The target is a 2'-5' RNA ligase from bacteria, and the sequence shown may be only one domain of it: MEFAQTEKIEQMAQQIIERAQLLQQQKMQQQTQDRPVIVAIDGRCASGKTTLCSFIEQKTGYTVLHLDHFFLQPHQRTPQRLAQPGGNVDYERFWQQVMVPLRQGVSFSYRPYDCSVQQLTDAVEVLPTSIIFVEGSYSCHPALWEGYDLHIFLTVQPTEQLRRIAIRNGQQGLKVFRERWIPLEERYFSAFSVQQRCELCFATD
The binder is a nanobody, a single-domain antibody, and the starting design reads: QVQLVESGGGLVQAGGSLRLSCAASGSIPSNYLTGWYRQAPGKQRELVAAITFSGNTLYADSVKGRFTLSRDNAKNTVYLQMNSLKPEDTAVYYCNVVAQRPYWGQGTQVTVSS

Backbone model:
Amino acid sequence: MEFAQTEKIEQMAQQIIERAQLLQQQKMQQQTQDRPVIVAIDGRCASGKTTLCSFIEQKTGYTVLHLDHFFLQPHQRTPQRLAQPGGNVDYERFWQQVMVPLRQGVSFSYRPYDCSVQQLTDAVEVLPTSIIFVEGSYSCHPALWEGYDLHIFLTVQPTEQLRRIAIRNGQQGLKVFRERWIPLEERYFSAFSVQQRCELCFATD
Amino acid sequence: QVQLVESGGGLVQAGGSLRLSCAASGSIPSNYLTGWYRQAPGKQRELVAAITFSGNTLYADSVKGRFTLSRDNAKNTVYLQMNSLKPEDTAVYYCNVVAQRPYWGQGTQVTVSS
Repeated sequence: MEFAQTEKIEQMAQQIIERAQLLQQQKMQQQTQDRPVIVAIDGRCASGKTTLCSFIEQKTGYTVLHLDHFFLQPHQRTPQRLAQPGGNVDYERFWQQVMVPLRQGVSFSYRPYDCSVQQLTDAVEVLPTSIIFVEGSYSCHPALWEGYDLHIFLTVQPTEQLRRIAIRNGQQGLKVFRERWIPLEERYFSAFSVQQRCELCFATD
Repeated sequence: QVQLVESGGGLVQAGGSLRLSCAASGSIPSNYLTGWYRQAPGKQRELVAAITFSGNTLYADSVKGRFTLSRDNAKNTVYLQMNSLKPEDTAVYYCNVVAQRPYWGQGTQVTVSS
């Protein structure tokens, strides 16, 4: 990663952290929300969501959760479900196992889905902090939208996106992303106007 | 793990000024926000002002133009300059540091006599 990209990520992280902190102060004054501020970071694959959220976590200690733990298990992948924009995400399980307890401000556990072994793995425990980030493409799905206090979208130009995927996943991985994963994301973004609805949008190139 | 020390409260005549300080110590993350709240007897705690690590500020409408926040990050201290004080500003003032969770000071009394 070049210094220019690192400084960009740090500047975006600072802006996001401060926006969430000010929002938290406003909600504490309203006295109707003693629960954590929950921030969604949606966006294009290879736009830098994971890097941004790792930086936020290291600098602040705020809890970061990953939506890619909630892709559908094989038995859930009906043709009818997969035809829906964002249908490849188990947003029902995310809502019940994650969003509900986050909105209560209580500790909880859930079992991540691991695509590499195609099954749920051992439970992980989550201790929510006062500000929580959920990062991943599809985080802002309409079924989840109202659970968040702030919605952020990260994007990257198509040519740079493909270049980053080629470096990260190799040429065989790039073919799969180009032919399968990117089209699925773009259907979702288009169907629900995700980028346009988010309060903040950052380009990482 | 974060300790907060407020100072600068006291008795002042209407129209006067006070400067409150909030010094933070302990395990302070580099991106903390400091808020000032106040609570008058029989009332709920209300936000007065907040300042982010980079110096961005938020003020309650009731104090805009009269109160000014500043911070000295080298000393982990935030200052609230309160000018043109009114009897309605009488309250216990608490500083609050937002890190992984909010931390609160013990409060400092401000009394504005008419």

Residues are numbered in order along each chain as shown, not by an antibody scheme. The site combines helical segments, including a glutamine-rich run from Gln14 to Gln29, with Lys59 and Thr60, the neighbouring loop residues Gly61 and Tyr62, and a stretch from Leu127 to Ile131. It is mostly polar, with one acid, Glu18, and greasy spots at Ile17, Leu22 and Met28.

In the starting pose, the binder's first CDR loop lies on the helix, the second gathers around Glu18, and the third reaches Gly61 and Ser130. Structures and outcomes alike are computed, not measured: each effect below rests on how a structure prediction model scores the interface. Whether any of these designs really binds is unknown.

## Design 1: Gly35→Tyr, Ser54→Lys

Against the target, Gly35→Tyr with Ser54→Lys makes for a worse binder, by prediction. The starting design stays the working design. Gly35, in the binder's first CDR loop, only grazes target Gln25. Ser54, in the second, hydrogen-bonds to Glu18 through both its side chain and its backbone. The model cannot place the variant reliably, so its new contacts stay unknown. Tyr35 may simply be too large for a spot that held no side chain, but the pair is not separated.

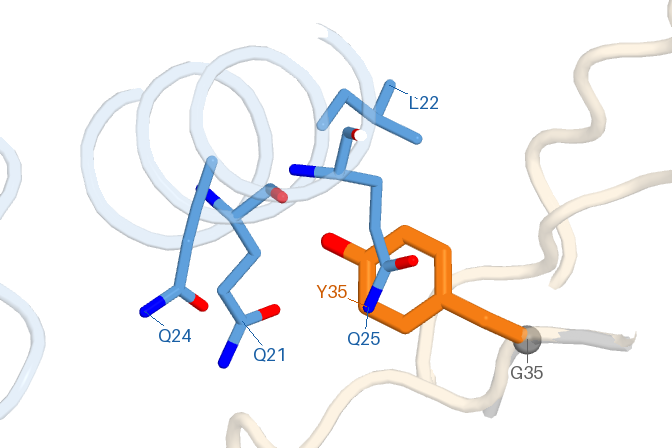
Close-up of Gly35→Tyr, the variant laid onto the earlier pose, with the old side chain in gray, the new one in orange and target residues Gln21, Leu22, Gln24 and Gln25 in blue. In every panel, a dashed line is a polar contact in that particular model; the description keeps to bonds found in a majority of the models.

## Design 2: Asn31→Gly

The predicted effect of Asn31→Gly on binding is negative, and the working design is unchanged. Asn31 sits in the first CDR loop. Its side chain hydrogen-bonds to target Gln14 and packs against Ile17, while its backbone hydrogen-bonds to Gln21. Glycine has no side chain to offer Gln14 or Ile17, which probably accounts for the loss. The variant's own pose is too uncertain to read.

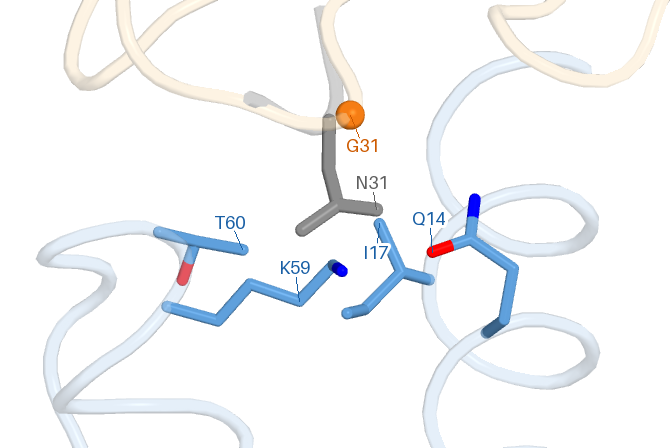
Close-up of Asn31→Gly, with target residues Gln14, Ile17, Lys59 and Thr60.

## Design 3: Ser30→Arg, Val98→Met

On the matter of Ser30→Arg with Val98→Met, predicted binding suffers, so neither mutation is kept. Ser30, in the first CDR loop, lies lightly against target Lys59. Val98, in the third, lightly touches Gln21, Gln24, Gln25, Tyr62 and Ser130. Arginine brings a positive charge towards the positive Lys59, a plausible source of repulsion. The methionine could also contribute, and without a trustworthy pose the two cannot be told apart.

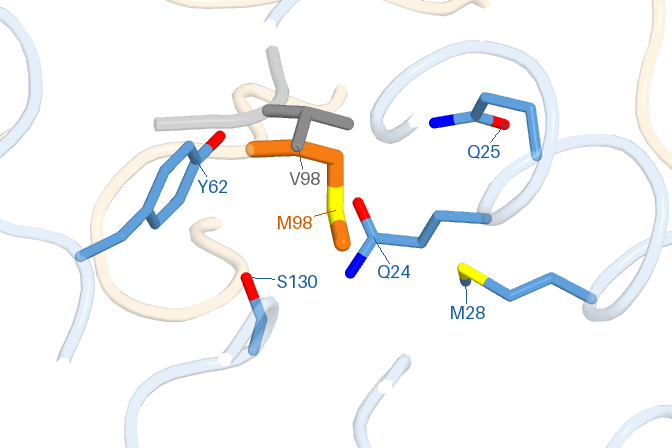
Close-up of Val98→Met, with target residues Gln24, Gln25, Met28, Tyr62 and Ser130.

## Design 4: Leu33→Asn

Against the target, Leu33→Asn makes for a worse binder in the model's estimate, and the working design stands. Leu33, in the first CDR loop, packs across Gln21, Leu22 and Gln25 on the target helix. Asparagine is smaller and polar, so it likely gives up greasy contact, notably with Leu22. What it touches instead is not predicted with confidence.

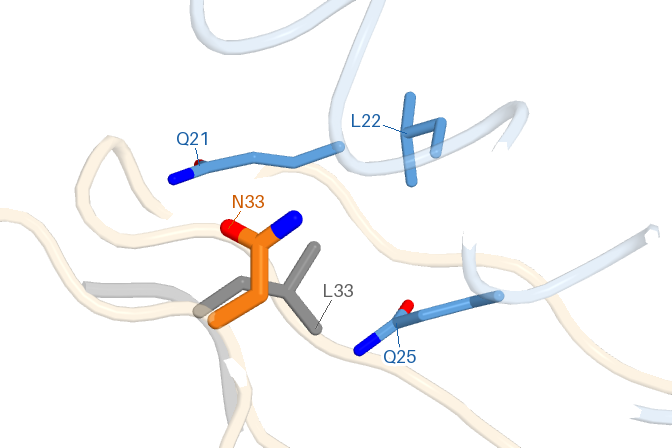
Close-up of Leu33→Asn, with target residues Gln21, Leu22 and Gln25.

## Design 5: Asn31→Gly, Val98→Asn

The expected effect of Asn31→Gly with Val98→Asn on binding is negative, and the working design holds. Asn31 again gives up a side chain that bonds to target Gln14 and packs on Ile17. Since Asn31→Gly alone is also predicted to weaken binding, it may explain this result. What Val98→Asn adds or costs beside Gln24, Gln25 and Tyr62 stays open, as no dependable pose emerges.

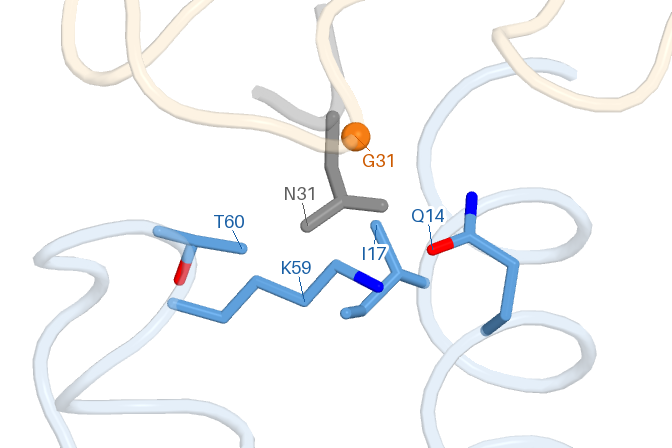
Close-up of Asn31→Gly, with target residues Gln14, Ile17, Lys59 and Thr60.

## Design 6: Phe53→Thr, Val98→Asn

On the matter of Phe53→Thr with Val98→Asn, predicted binding improves by a large margin. Both mutations enter the working design. Residue 53, in the second CDR loop, lies lightly against target Gln14 and Glu18 before and after. Asn98 keeps light contact with Gln24, Gln25 and Tyr62, and gains Met28 while losing Gln21 and Ser130.

Elsewhere, Ser30 gains hydrogen bonds to Lys59, but Asn96 loses one to Gln25 and Leu33 no longer packs on Leu22. A smaller, more polar residue may suit the surroundings of Gln14 and Glu18 better than phenylalanine. Still, the contacts are mixed, and neither mutation can claim the gain.

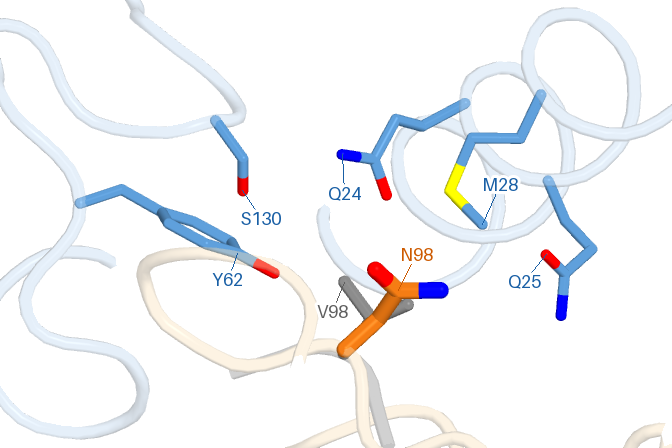
Close-up of Val98→Asn, with target residues Gln24, Gln25, Met28, Tyr62 and Ser130.

## Design 7: Asn56→Glu, Asn98→Val

Against the target, Asn56→Glu with Asn98→Val makes for a much worse binder, as modelled. The working design keeps both asparagines. Asn56, in the second CDR loop, hydrogen-bonds to target Glu18. A glutamate there sets one negative charge near another, which probably repels. Asn98→Val restores the starting residue in the third loop, but its share of the loss cannot be read from this pair, whose pose is uncertain.

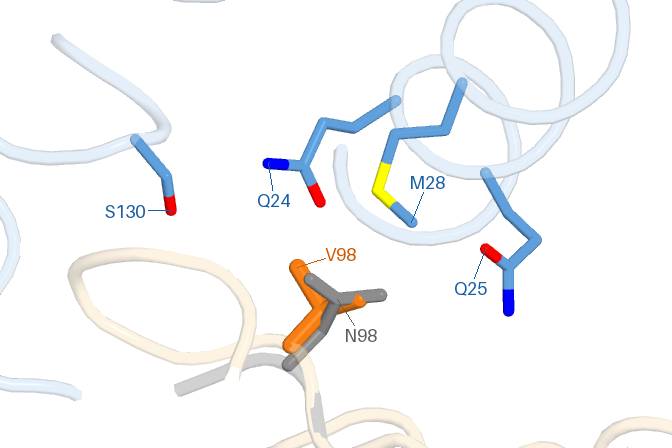
Close-up of Asn98→Val, the variant laid onto the earlier pose, with target residues Gln24, Gln25, Met28 and Ser130.

## Design 8: Asn56→Glu

The predicted effect of Asn56→Glu on binding is strongly negative, and the working design is unchanged. With residue 98 left alone, this mutation by itself is enough for a large loss. The hydrogen bond from Asn56 to target Glu18 is what stands at risk, and the likely reason is again acid facing acid. The model offers no reliable view of how Glu56 settles.

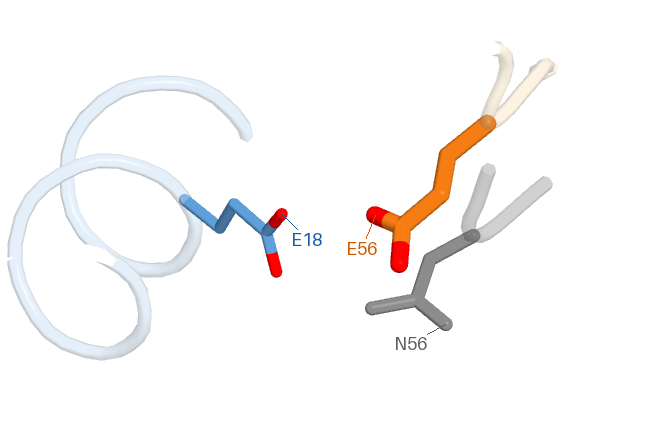
Close-up of Asn56→Glu, with target residue Glu18.

## Design 9: Tyr32→Arg, Thr52→Ser

On the matter of Tyr32→Arg with Thr52→Ser, predicted binding suffers badly, and both mutations are dropped. Tyr32, in the first CDR loop, only brushes target Gln21. Thr52, in the second, hydrogen-bonds to Glu18 and packs on Glu18 and Leu22. Serine keeps the hydroxyl but loses a methyl group, so some packing may go. Arg32 replaces an aromatic ring with a charge, and the pair does not show which change matters more.

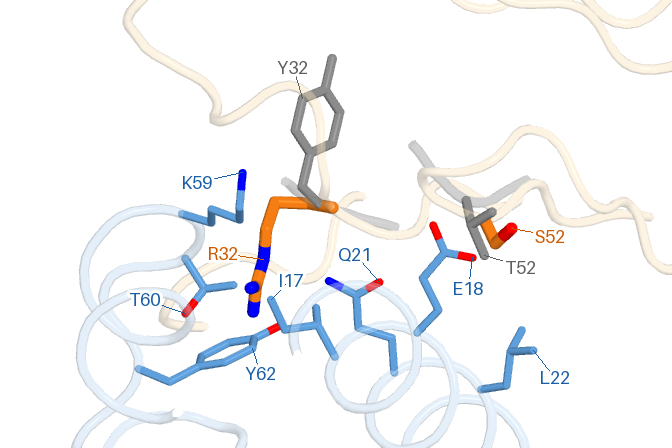
Close-up of Thr52→Ser and Tyr32→Arg, the variant laid onto the earlier pose, with target residues Ile17, Glu18, Gln21, Leu22, Lys59, Thr60 and Tyr62.

## Design 10: Thr53→Arg, Arg101→Leu

Against the target, Thr53→Arg with Arg101→Leu makes for a much worse binder, according to the prediction. The working design keeps Thr53 and Arg101. Thr53 lies lightly near target Gln14 and Glu18, while Arg101, in the third CDR loop, just reaches Ser130. An arginine near Glu18 might be expected to help by charge, yet the pair loses heavily. The old contacts do not explain why, and the new ones cannot be trusted.

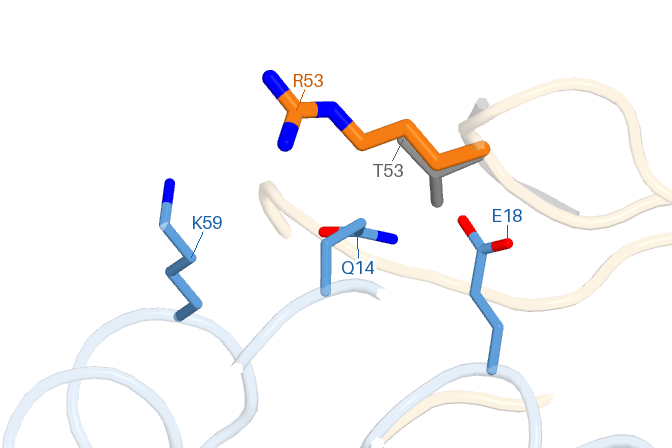
Close-up of Thr53→Arg, with target residues Gln14, Glu18 and Lys59.

## Design 11: Asn98→Val, Arg101→Phe

The computed effect of Asn98→Val with Arg101→Phe on binding is positive, and both mutations join the working design. Arg101 had only slight contact with target Ser130, whereas Phe101 packs on Leu127 and Thr129. Val98 returns to light contact with Gln21, Gln24, Gln25, Tyr62 and Ser130.

Leu33 regains its packing on Leu22, and Tyr37, in the framework, now packs on Met28. Ser30 loses its side-chain bond to the backbone of Lys59, and Leu47 its packing on Gln25. The new greasy contact with Leu127 is a likely contributor, though the two mutations arrive together.

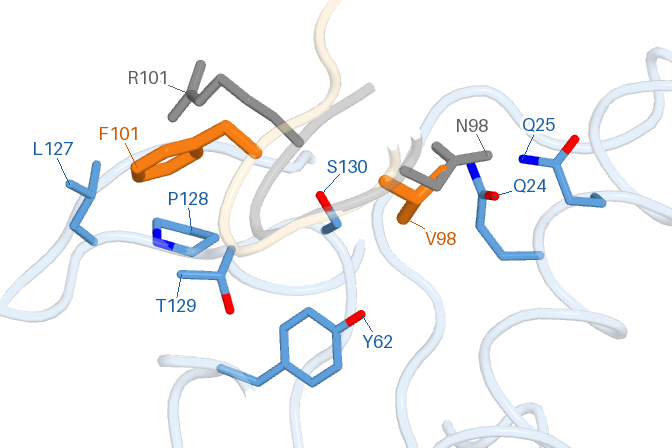
Close-up of Asn98→Val and Arg101→Phe, with target residues Gln24, Gln25, Tyr62, Leu127, Pro128, Thr129 and Ser130.

## Design 12: Ala99→Ile

On the matter of Ala99→Ile, predicted binding suffers greatly, and Ala99 stays in the working design. This small residue of the third CDR loop sits lightly beside target Thr60, Tyr62 and Ser130. Isoleucine is much bulkier, so it may not fit without disturbing the loop around it. That remains a guess, since the variant's placement is unclear.

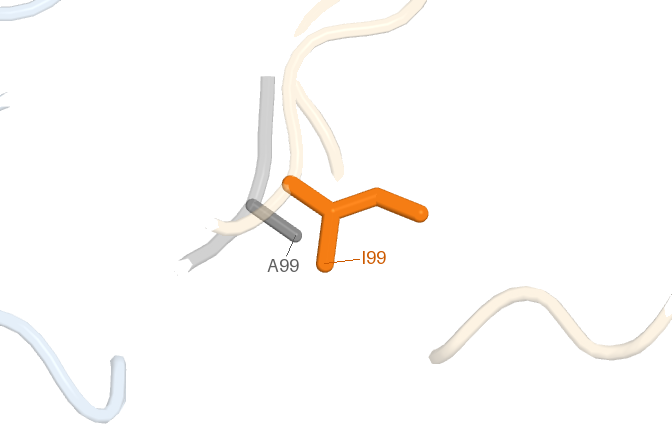
Close-up of Ala99→Ile, with no target residue close enough to be drawn.

## Design 13: Tyr32→Glu, Ala99→Asp

Against the target, Tyr32→Glu with Ala99→Asp makes for a much worse binder, as predicted. The working design is unchanged. Tyr32 grazes target Gln21, and Ala99 lies beside Thr60, Tyr62 and Ser130. Both positions take on a negative charge where there was none, and burying charge without a partner is usually costly. The model gives no firm pose to test that idea, nor does it divide the loss between the two.

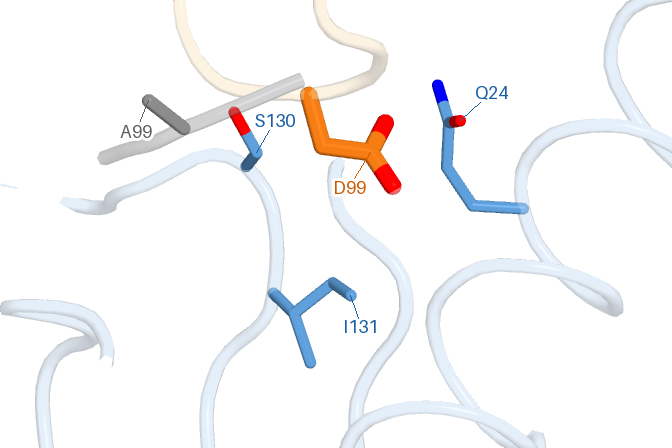
Close-up of Ala99→Asp, the variant laid onto the earlier pose, with target residues Gln24, Ser130 and Ile131.

## Design 14: Gln100→Asn

The predicted effect of Gln100→Asn on binding is strongly negative, so Gln100 stays. In the third CDR loop, its side chain hydrogen-bonds to the backbone of target Gly61 and packs on Gly61 and Thr129, while its backbone hydrogen-bonds to Ser130. Asparagine carries the same amide on a shorter side chain, which probably falls short of those partners. Its actual contacts are not resolved.

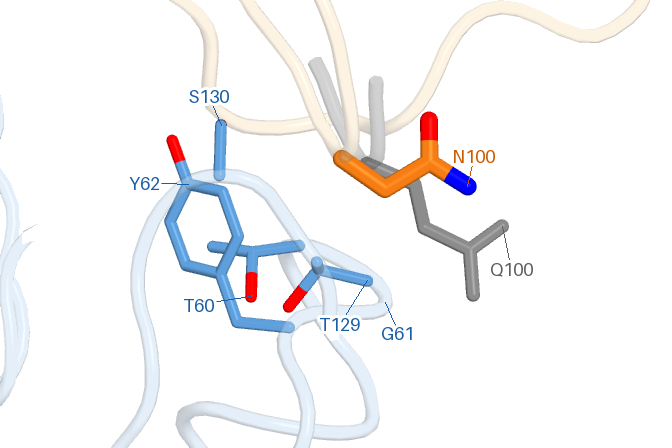
Close-up of Gln100→Asn, with target residues Thr60, Gly61, Tyr62, Thr129 and Ser130.

## Design 15: Pro102→Leu

On the matter of Pro102→Leu, predicted binding improves, and Leu102 enters the working design. Pro102, in the third CDR loop, scarcely meets target Ser130. Leu102 packs on both Gln24 and Ser130, and nearby Val98 now packs on Gln25. Framework Gln44 loses its hydrogen bond to Gln31. The larger greasy side chain likely covers more of the target, and here the gain belongs to a single mutation.

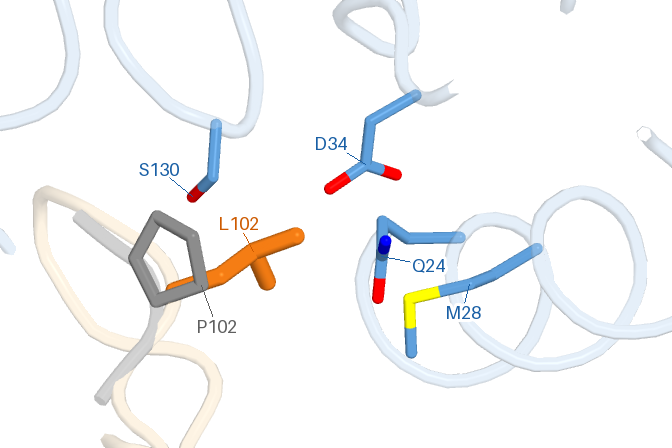
Close-up of Pro102→Leu, with target residues Gln24, Met28, Asp34 and Ser130.

## Design 16: Tyr32→Asp

Against the target, Tyr32→Asp makes for a much worse binder in the prediction, and Tyr32 is retained. The pose is readable this time: Asp32 still only skims target Gln21. Asn31 gains bonds to Gln14 and Gln21 but loses others, along with its packing on Ile17, and Ser30 loses its backbone bond with Lys59. These mixed changes do not account for so large a drop. Trading an aromatic ring for a charge may be part of it.

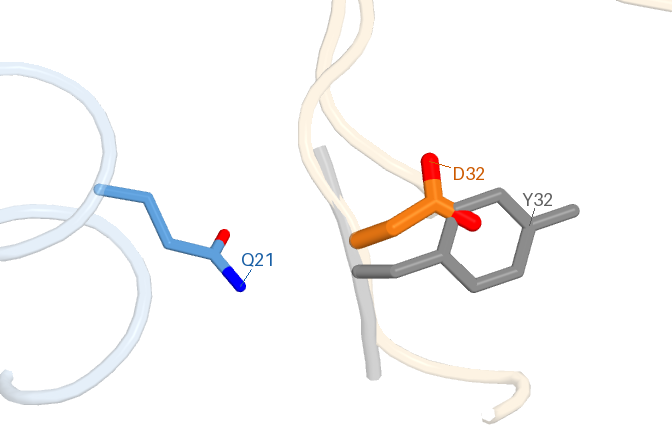
Close-up of Tyr32→Asp, with target residue Gln21.

## Design 17: Leu33→Gln, Leu102→Ser

The modelled effect of Leu33→Gln with Leu102→Ser on binding is strongly negative, and the working design keeps both leucines. Leu33 packs on target Gln21, Leu22 and Gln25, and Leu102 on Gln24 and Ser130. Both replacements are polar, so greasy packing probably shrinks at two places at once. How much each costs is not separable, and the new pose is unreliable.

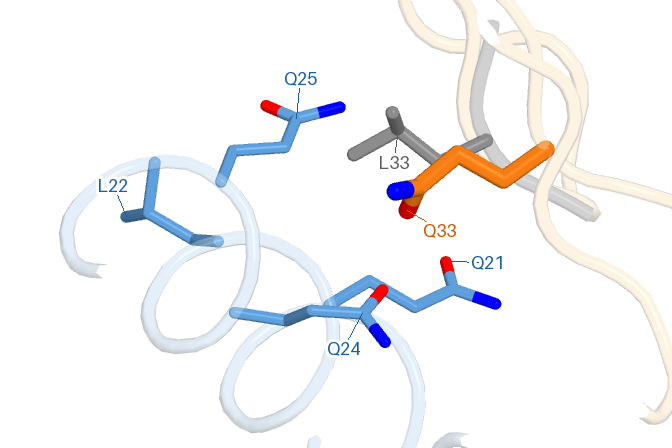
Close-up of Leu33→Gln, with target residues Gln21, Leu22, Gln24 and Gln25.

## The best design

The best design is the one reached with Pro102→Leu. It differs from the start by Phe53→Thr, Arg101→Phe and Pro102→Leu, and is predicted to bind far better: QVQLVESGGGLVQAGGSLRLSCAASGSIPSNYLTGWYRQAPGKQRELVAAITTSGNTLYADSVKGRFTLSRDNAKNTVYLQMNSLKPEDTAVYYCNVVAQFLYWGQGTQVTVSS

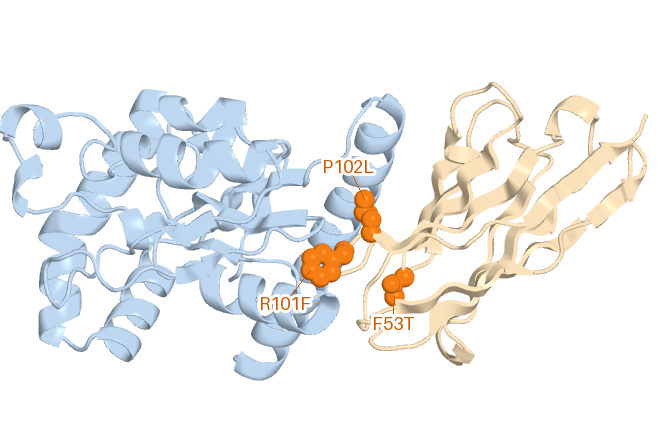
The whole final complex, target in pale blue and binder in pale orange, with the side chains that differ from the start as orange spheres.

## What this target wants from a binder

The predictions favor a greasy side chain at position 33, where leucine covers Gln21, Leu22 and Gln25; asparagine alone weakens it, and glutamine loses in a pair. Asn31 earns its place through its side chain. Tyr32 is best left aromatic: aspartate alone costs much, and arginine and glutamate fail in company.

Around Glu18, the predictions favor small, uncharged, hydrogen-bonding residues: Thr52, Ser54 and Asn56. An acid at 56 is clearly disfavored. Evidence against a positive charge at 53 or 54 comes only from pairs, as does the support for Thr53.

In the third loop, Ala99 should stay small and Gln100 keep its full length. Leucine at 102 helps by itself. Phenylalanine at 101 looks useful against Leu127 and Thr129, though it arrived with Val98. Position 98 is less settled, since valine and asparagine each appear in both gaining and losing pairs.